The target was a bacterial bifunctional deaminase-reductase C-terminal domain-containing protein.

Target sequence: MRKVVLSMFVSLDGYIEGPGGEFIGPEWSADLDAWTDKMIERFDTLLYGRTAWQSMAEFWPAAEGNPEVGPAQQSVARFMNGSRKIVFSRSLQNARAWANSSLATAGIVETVAAERGKPGKDMVIFAGAKFAQTALRAGVVDEIWLLTIPMLFGGGTRLLDGGYQRQKLKLLEARAMDTGAVLTRYEKA

Starting minibinder sequence: MTPEERFDKMAEVMVREYSEALKFFAPGGLKDNPEEMRRAARVLFSTEENLEKIDRLVDEELAQ

Here is the predicted structure of the unmutated complex.
Amino acid sequence: MRKVVLSMFVSLDGYIEGPGGEFIGPEWSADLDAWTDKMIERFDTLLYGRTAWQSMAEFWPAAEGNPEVGPAQQSVARFMNGSRKIVFSRSLQNARAWANSSLATAGIVETVAAERGKPGKDMVIFAGAKFAQTALRAGVVDEIWLLTIPMLFGGGTRLLDGGYQRQKLKLLEARAMDTGAVLTRYEKA
Amino acid sequence: MTPEERFDKMAEVMVREYSEALKFFAPGGLKDNPEEMRRAARVLFSTEENLEKIDRLVDEELAQ
């Protein structure tokens, strides 16, 4: 059965962006490239809220085939553009701005339930703090993948805002990268 | 404002508006990497619609 994975880069103190919306990510490494390749191989469907979908829709089509973009990022661009995208928004009129996108016609619980019954690879959420929080509260997330950056951001946008139902998790993987970033993967216990 | 200064201002607006997309393009971040920031900007601005949007946002900021 197809799974929904929440996959995020987070600071040690729980932020996905610093103050003022600043993104600070993990240092590049061969371990990070290998992780990106694993993500590309695992998933064929991206779940989005409107805001993240729009920024991705404006950037990634411009990146694919662009001579400024090296081979590793071209692989990411092909993945971003080529995957199915399901957008959850009440304000967006259509999803035609980005190839392979569709607006969800039902809420996330019903939409995910329908998708689980179809053939395909797994589904991923990797952008949008509010959308991620909504998916977690809806109970549709099967696995949580965090790449913890060895940095305190000191403020900004939190991945997790509180108010979640208490839930035990089972560890699937914990691995330190050569740069000090730590990957953890959990599933519902 | 010189064309170079305008471009740099547009790149700053890009970093704010597209932070989620840029984390997969330049996962190490763009803050201390001005050449990577300019490269990301050249990618985004290669689409006329993106360029016009960022131009508009810069004009709005400068008018405030």

All structures and effects on binding described here came from computational prediction, not from measurement.

## Trial 1: E20→R

The mutation E20→R, in the binder's first helix, reduced predicted binding. The glutamate had rested against target A127 and hydrogen-bonded to the backbone of target G128, although it lay near the like charge of target E17. Arginine removed that repulsion but gave up both contacts, settling against target A52 instead. Fit apparently mattered more here than reversing the charge. The starting design remained the template, the best design so far and the base for the next mutation.

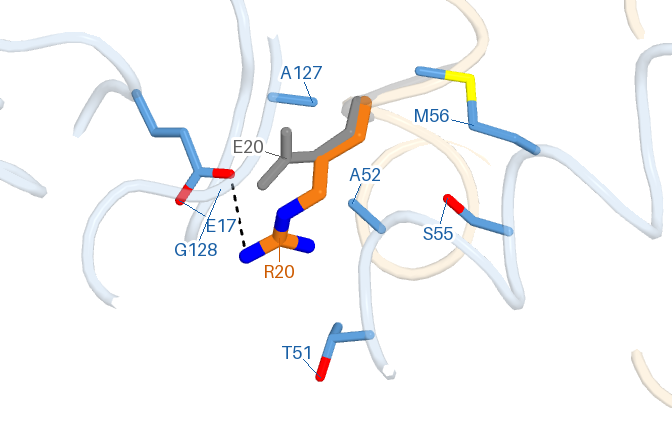
E20→R, with the old side chain in gray, the new one in orange, and target residues including E17, A52, A127 and G128 in blue. In every panel, a dashed line is a polar contact in that particular model; only those that persist from model to model count as bonds in the text.

## Trial 2: V43→E

Predicted binding fell sharply with V43→E in the second helix. Valine had nestled among target F59, A62, A63 and V69, and the variant could not be placed reliably on the target. A likely reason was the cost of burying a charge in that nonpolar patch.

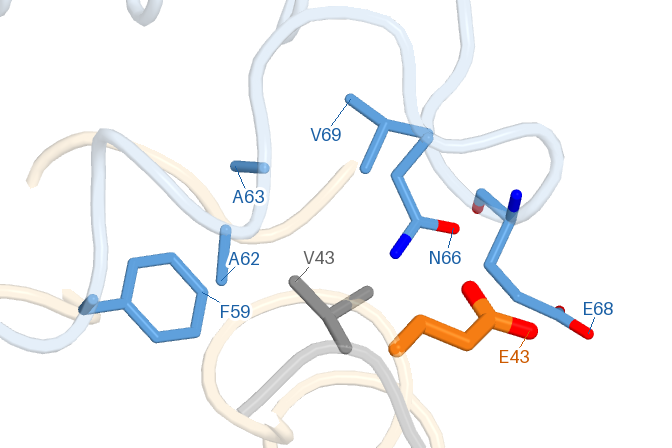
V43→E, overlaid on the template's pose, beside target F59, A62, A63 and V69.

## Trial 3: Y18→N/E20→P

Two first-helix mutations, Y18→N/E20→P, greatly reduced predicted binding. Tyrosine had lain against target S55 and E58, hydrogen-bonding to the latter, whereas the shorter asparagine made no lasting contact. Proline touched target S55 in place of A127 and G128, and binder F24 lost target M80 and F126. Losing the aromatic ring or straining the helix with proline could each have hurt, but the trial did not separate them.

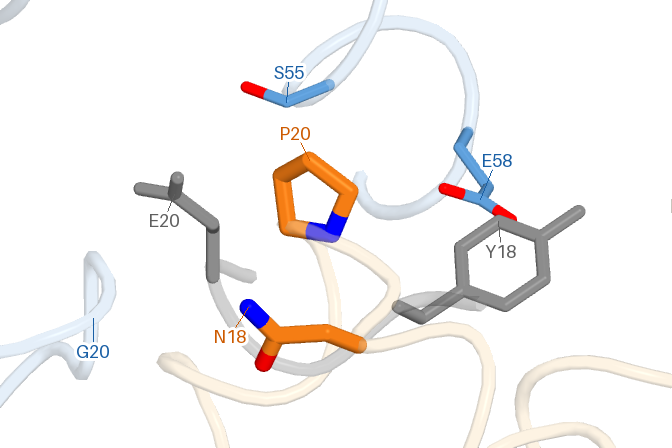
Y18→N/E20→P near target G20, S55 and E58, with the old binder overlaid on the new pose.

## Trial 4: E20→D/D55→E

The pair E20→D/D55→E improved predicted binding. Aspartate kept the contact with target A127 and added target A52, though it lost the hydrogen bond to target G128 and stayed near target E17. Binder V15 also reached target E22. Position 55, in the binder's third helix, had no consistent partner on the target before or after. The shorter acid at position 20 may have fitted better, but neither mutation was tested alone. Both entered the template.

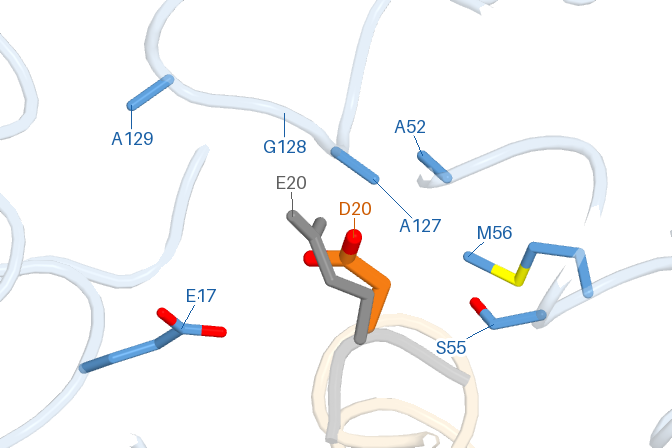
E20→D among target E17, A52, A127 and G128.

## Trial 5: K31→A/S46→D

With K31→A/S46→D, predicted binding was strongly reduced. The lysine, in the binder's loop, had formed a salt bridge with target E22, while the second-helix serine had grazed target A62 and N66. The variant's placement was too uncertain to read new contacts. Alanine could not have kept the salt bridge, and aspartate added a charge at the interface's edge, so either might have contributed.

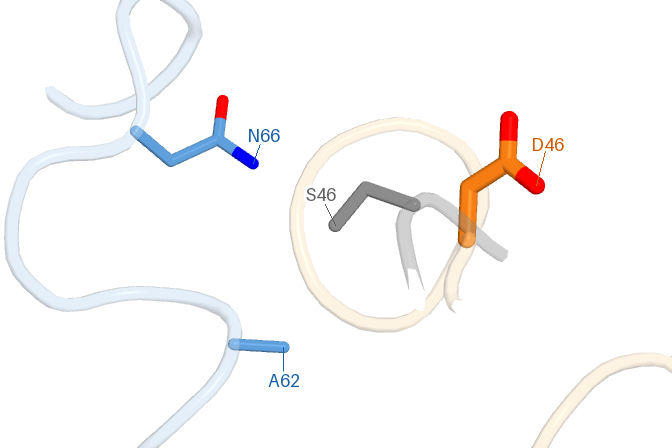
S46→D, overlaid on the template's pose, next to target A62 and N66.

## Trial 6: G28→Q

The loop mutation G28→Q left predicted binding essentially unchanged. Glycine had brushed target G25, P26 and E27, and glutamine made similarly faint contact with target G25, P26 and W28. A hydrogen bond appeared between binder R39 and target Q73 without evident benefit. The position seemed to have room for a larger side chain but little use for this one, and the template kept glycine.

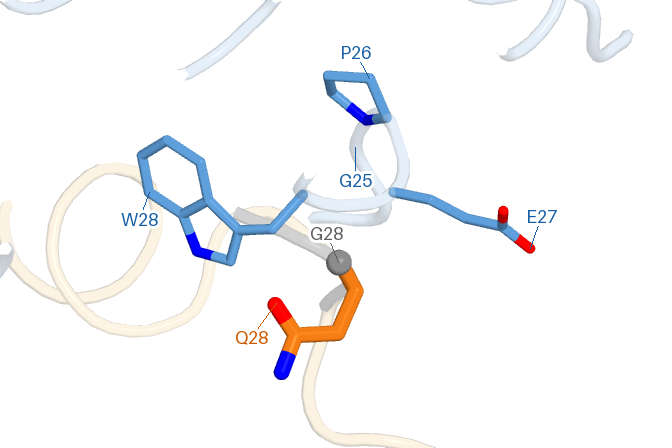
G28→Q alongside target G25, P26, E27 and W28.

## Trial 7: L30→P

In the same loop, L30→P improved predicted binding. Leucine had only skimmed target F23, while proline sat against it. Binder V15 shifted from target E22 to F23, and binder A21 gained target W60. Binder D20 no longer lay near target E17, although binder S19 lost its hydrogen bond to that residue. Proline restricts the backbone and pairs well with aromatic rings, so it may have steadied a loop shape that suited the target. It was carried forward.

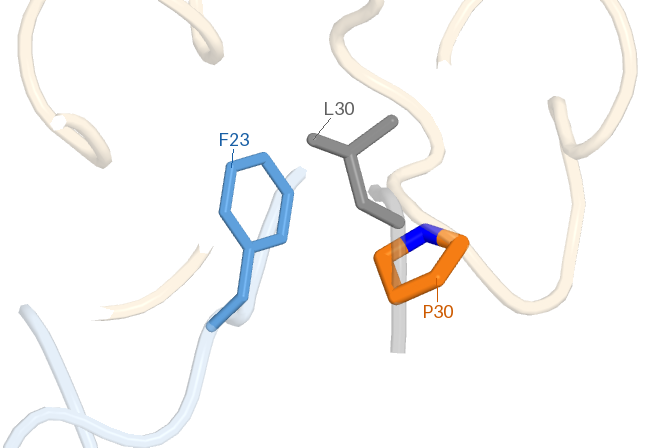
L30→P beside target F23.

## Trial 8: M14→F

M14→F, in the first helix, brought a large reduction in predicted binding. Neither side chain consistently touched the target. Elsewhere, binder L22 traded target F59 for F23, and binder R42 no longer leaned on target E68. The rigid ring may have disturbed the binder's own packing, but the contacts did not establish a cause.

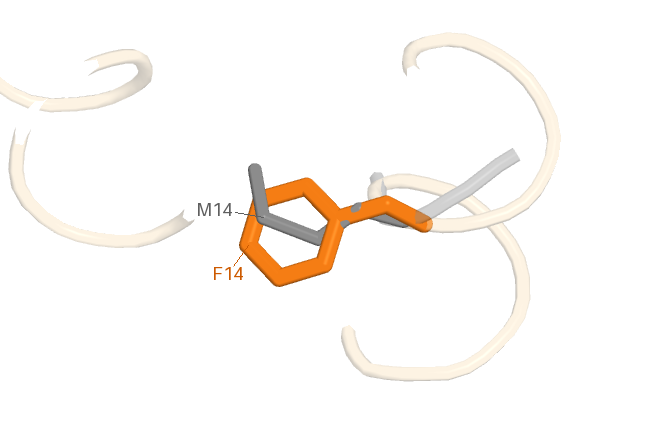
M14→F, with no target residue near enough to be drawn.

## Trial 9: A11→V

Predicted binding improved with A11→V, also in the first helix. Neither alanine nor valine engaged the target, so the effect was presumably indirect. Binder L22 added target F23 while keeping F59, and binder R39 gained hydrogen bonds to target Q73 and the backbone of target E68. An unfavorable pairing of binder D32 with target E27 also disappeared. The modestly larger side chain may have adjusted how the helices sat together. Valine joined the template.

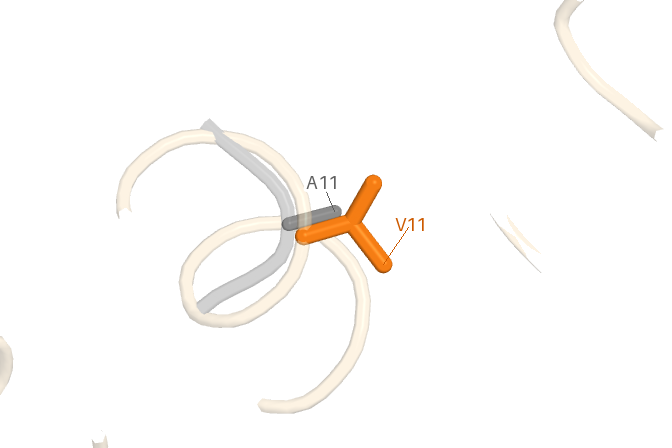
A11→V, with no target residue within drawing range.

## Trial 10: P30→M/S46→I

Combining P30→M/S46→I reduced predicted binding substantially. Methionine lost the contact that proline had made with target F23, and isoleucine only grazed target N66, where serine had also brushed target A62. Binder A21 lost target W60 as well. This looked partly like a reversal of the gains from L30→P, although isoleucine could have shared responsibility.

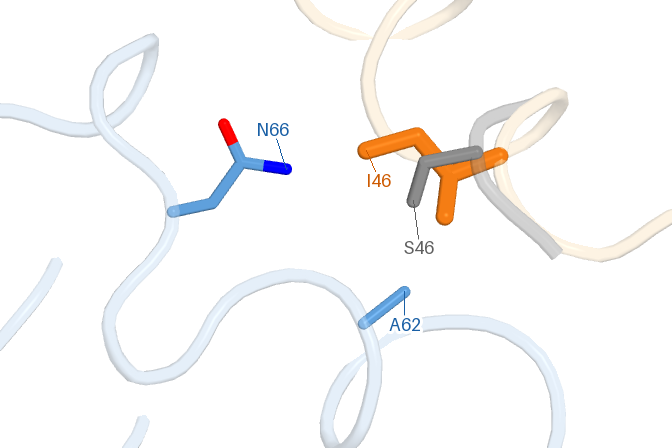
S46→I near target A62 and N66.

## Trial 11: S46→A

On its own, S46→A reduced predicted binding. Locally, only a faint contact with target A62 disappeared. Farther away, despite some new contacts, binder A21 lost target W60, binder P27 lost target L32, and the backbone of binder F25 lost its hydrogen bond to target Q73. Every variant replacing this serine had fared worse, suggesting a preference for a small, neutral, polar residue, though only alanine was tested alone.

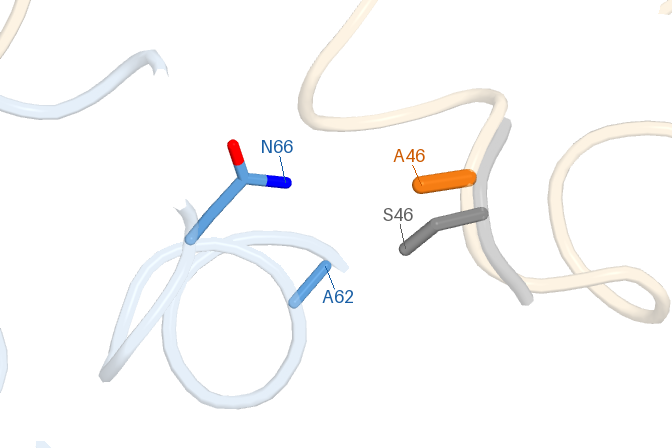
S46→A with target A62 and N66.

## Trial 12: F25→M

Predicted binding was reduced by F25→M, at the end of the first helix. Phenylalanine had pressed against target F59, W60, V69 and Q73. Methionine kept most of those partners but lost target V69 and the backbone hydrogen bond to target Q73. A flexible hydrophobic chain probably filled this aromatic site less well than a broad, flat ring.

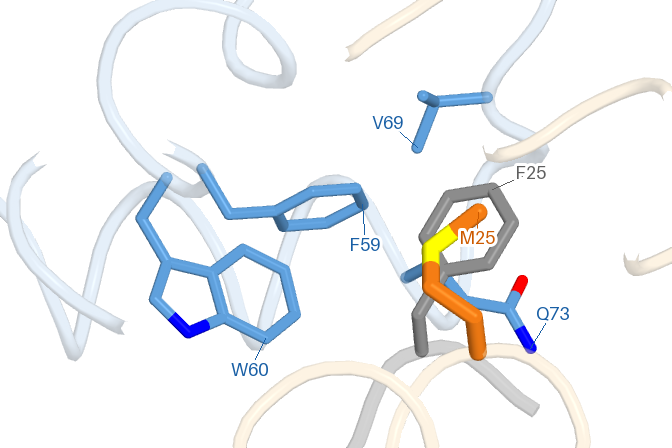
F25→M among target F59, W60, V69 and Q73.

## Trial 13: F25→Q/E36→N

A steep drop in predicted binding followed F25→Q/E36→N. Of the phenylalanine's partners, glutamine retained only target F59. In the binder's second helix, E36 had hydrogen-bonded to target Q73, but the shorter asparagine found no stable partner. Putting a polar amide in a hydrophobic site and losing that bond could both have been costly, and their shares remained unknown.

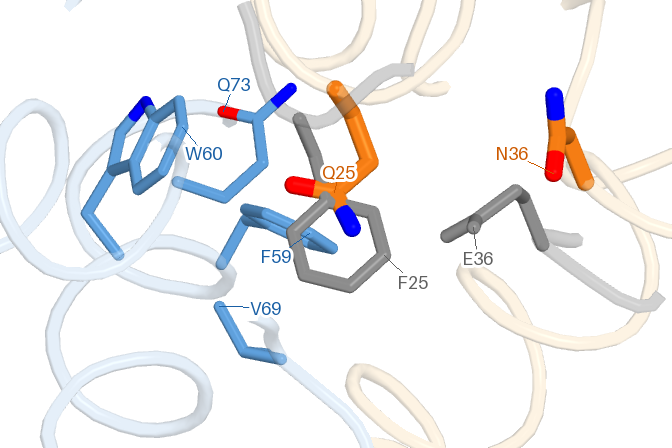
F25→Q/E36→N with target F59, W60, V69 and Q73.

## Trial 14: P27→D

Back in the loop, P27→D severely reduced predicted binding. Proline had tucked against target F9 and L32, and no dependable binding arrangement emerged with aspartate. The mutation probably both loosened the loop and presented a charge to nonpolar side chains.

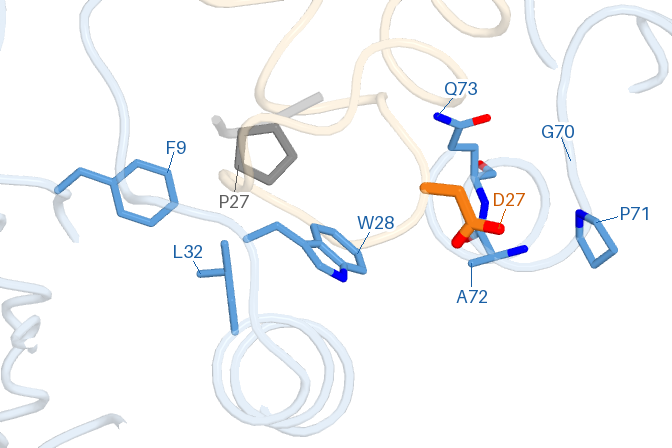
P27→D, overlaid on the template's pose, near target F9, W28 and L32.

## Trial 15: A21→V/F25→I

The first-helix pair A21→V/F25→I reduced predicted binding. Valine kept alanine's contacts with target M56, F59 and W60. Isoleucine, like methionine before it, lost target V69 and the backbone hydrogen bond to target Q73. Binder K23 also lost its hydrogen bond to the backbone of target I16. The pattern again suggested a need for the ring at binder position 25, although crowding by valine could not be excluded. Neither mutation was kept.

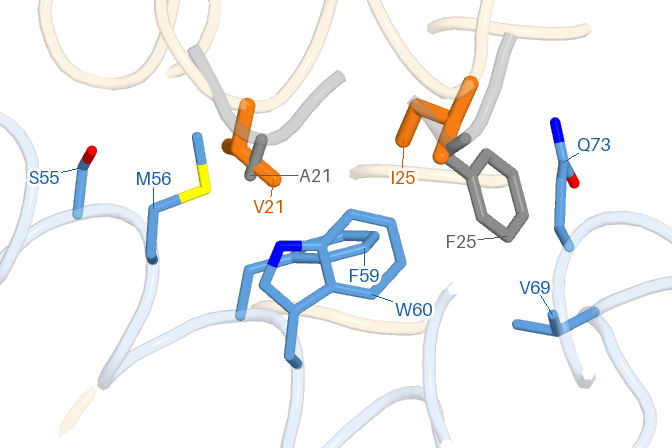
A21→V/F25→I beside target M56, F59, W60, V69 and Q73.

## The final design and what the predictions favored

The best design was the template from trial 9, carrying A11→V/E20→D/L30→P/D55→E. Its predicted binding was greatly improved over the start, and its interface was modelled with confidence.

Final sequence: MTPEERFDKMVEVMVREYSDALKFFAPGGPKDNPEEMRRAARVLFSTEENLEKIERLVDEELAQ

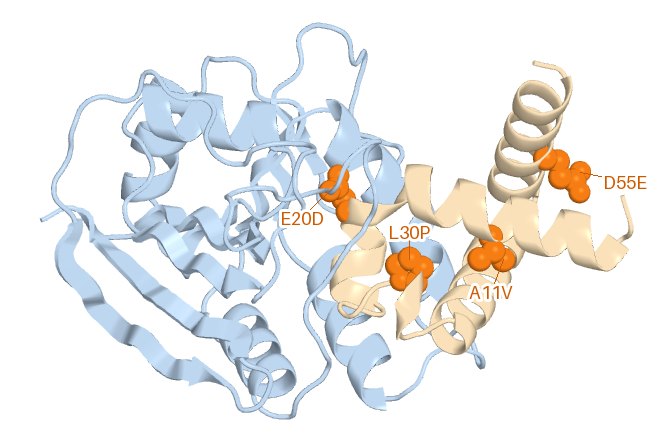
The final complex, with the target in pale blue, the binder in pale orange, and side chains that differ from the start as orange spheres.

The predictions favored a hydrophobic center built around target F59 and W60. Phenylalanine suited binder position 25 best among the residues tried, with a small A21 nearby and a nonpolar V43 against target F59, A62 and A63. Binder F24, never mutated, reached target M39, M56, W60, M80 and F126. In the binder's loop, prolines were preferred at position 27, against target F9 and L32, and at position 30, which joined binder V15 and L22 around target F23.

Polar contacts surrounded this center. Binder Y18 and K53 engaged target E58, binder R39 and R42 engaged target E68, and binder E36 and R39 hydrogen-bonded to target Q73, although no trial isolated their contributions. The favored binder also had a short acid at position 20, serine at 46 and, away from the interface, valine at 11 and methionine at 14.

The predictions argued against placing charges on the hydrophobic patches, replacing the binder's F25 ring or its prolines at 27 and 30, and introducing a bulky ring at its position 14. They also disfavored arginine at binder position 20, even with an acidic target residue close by.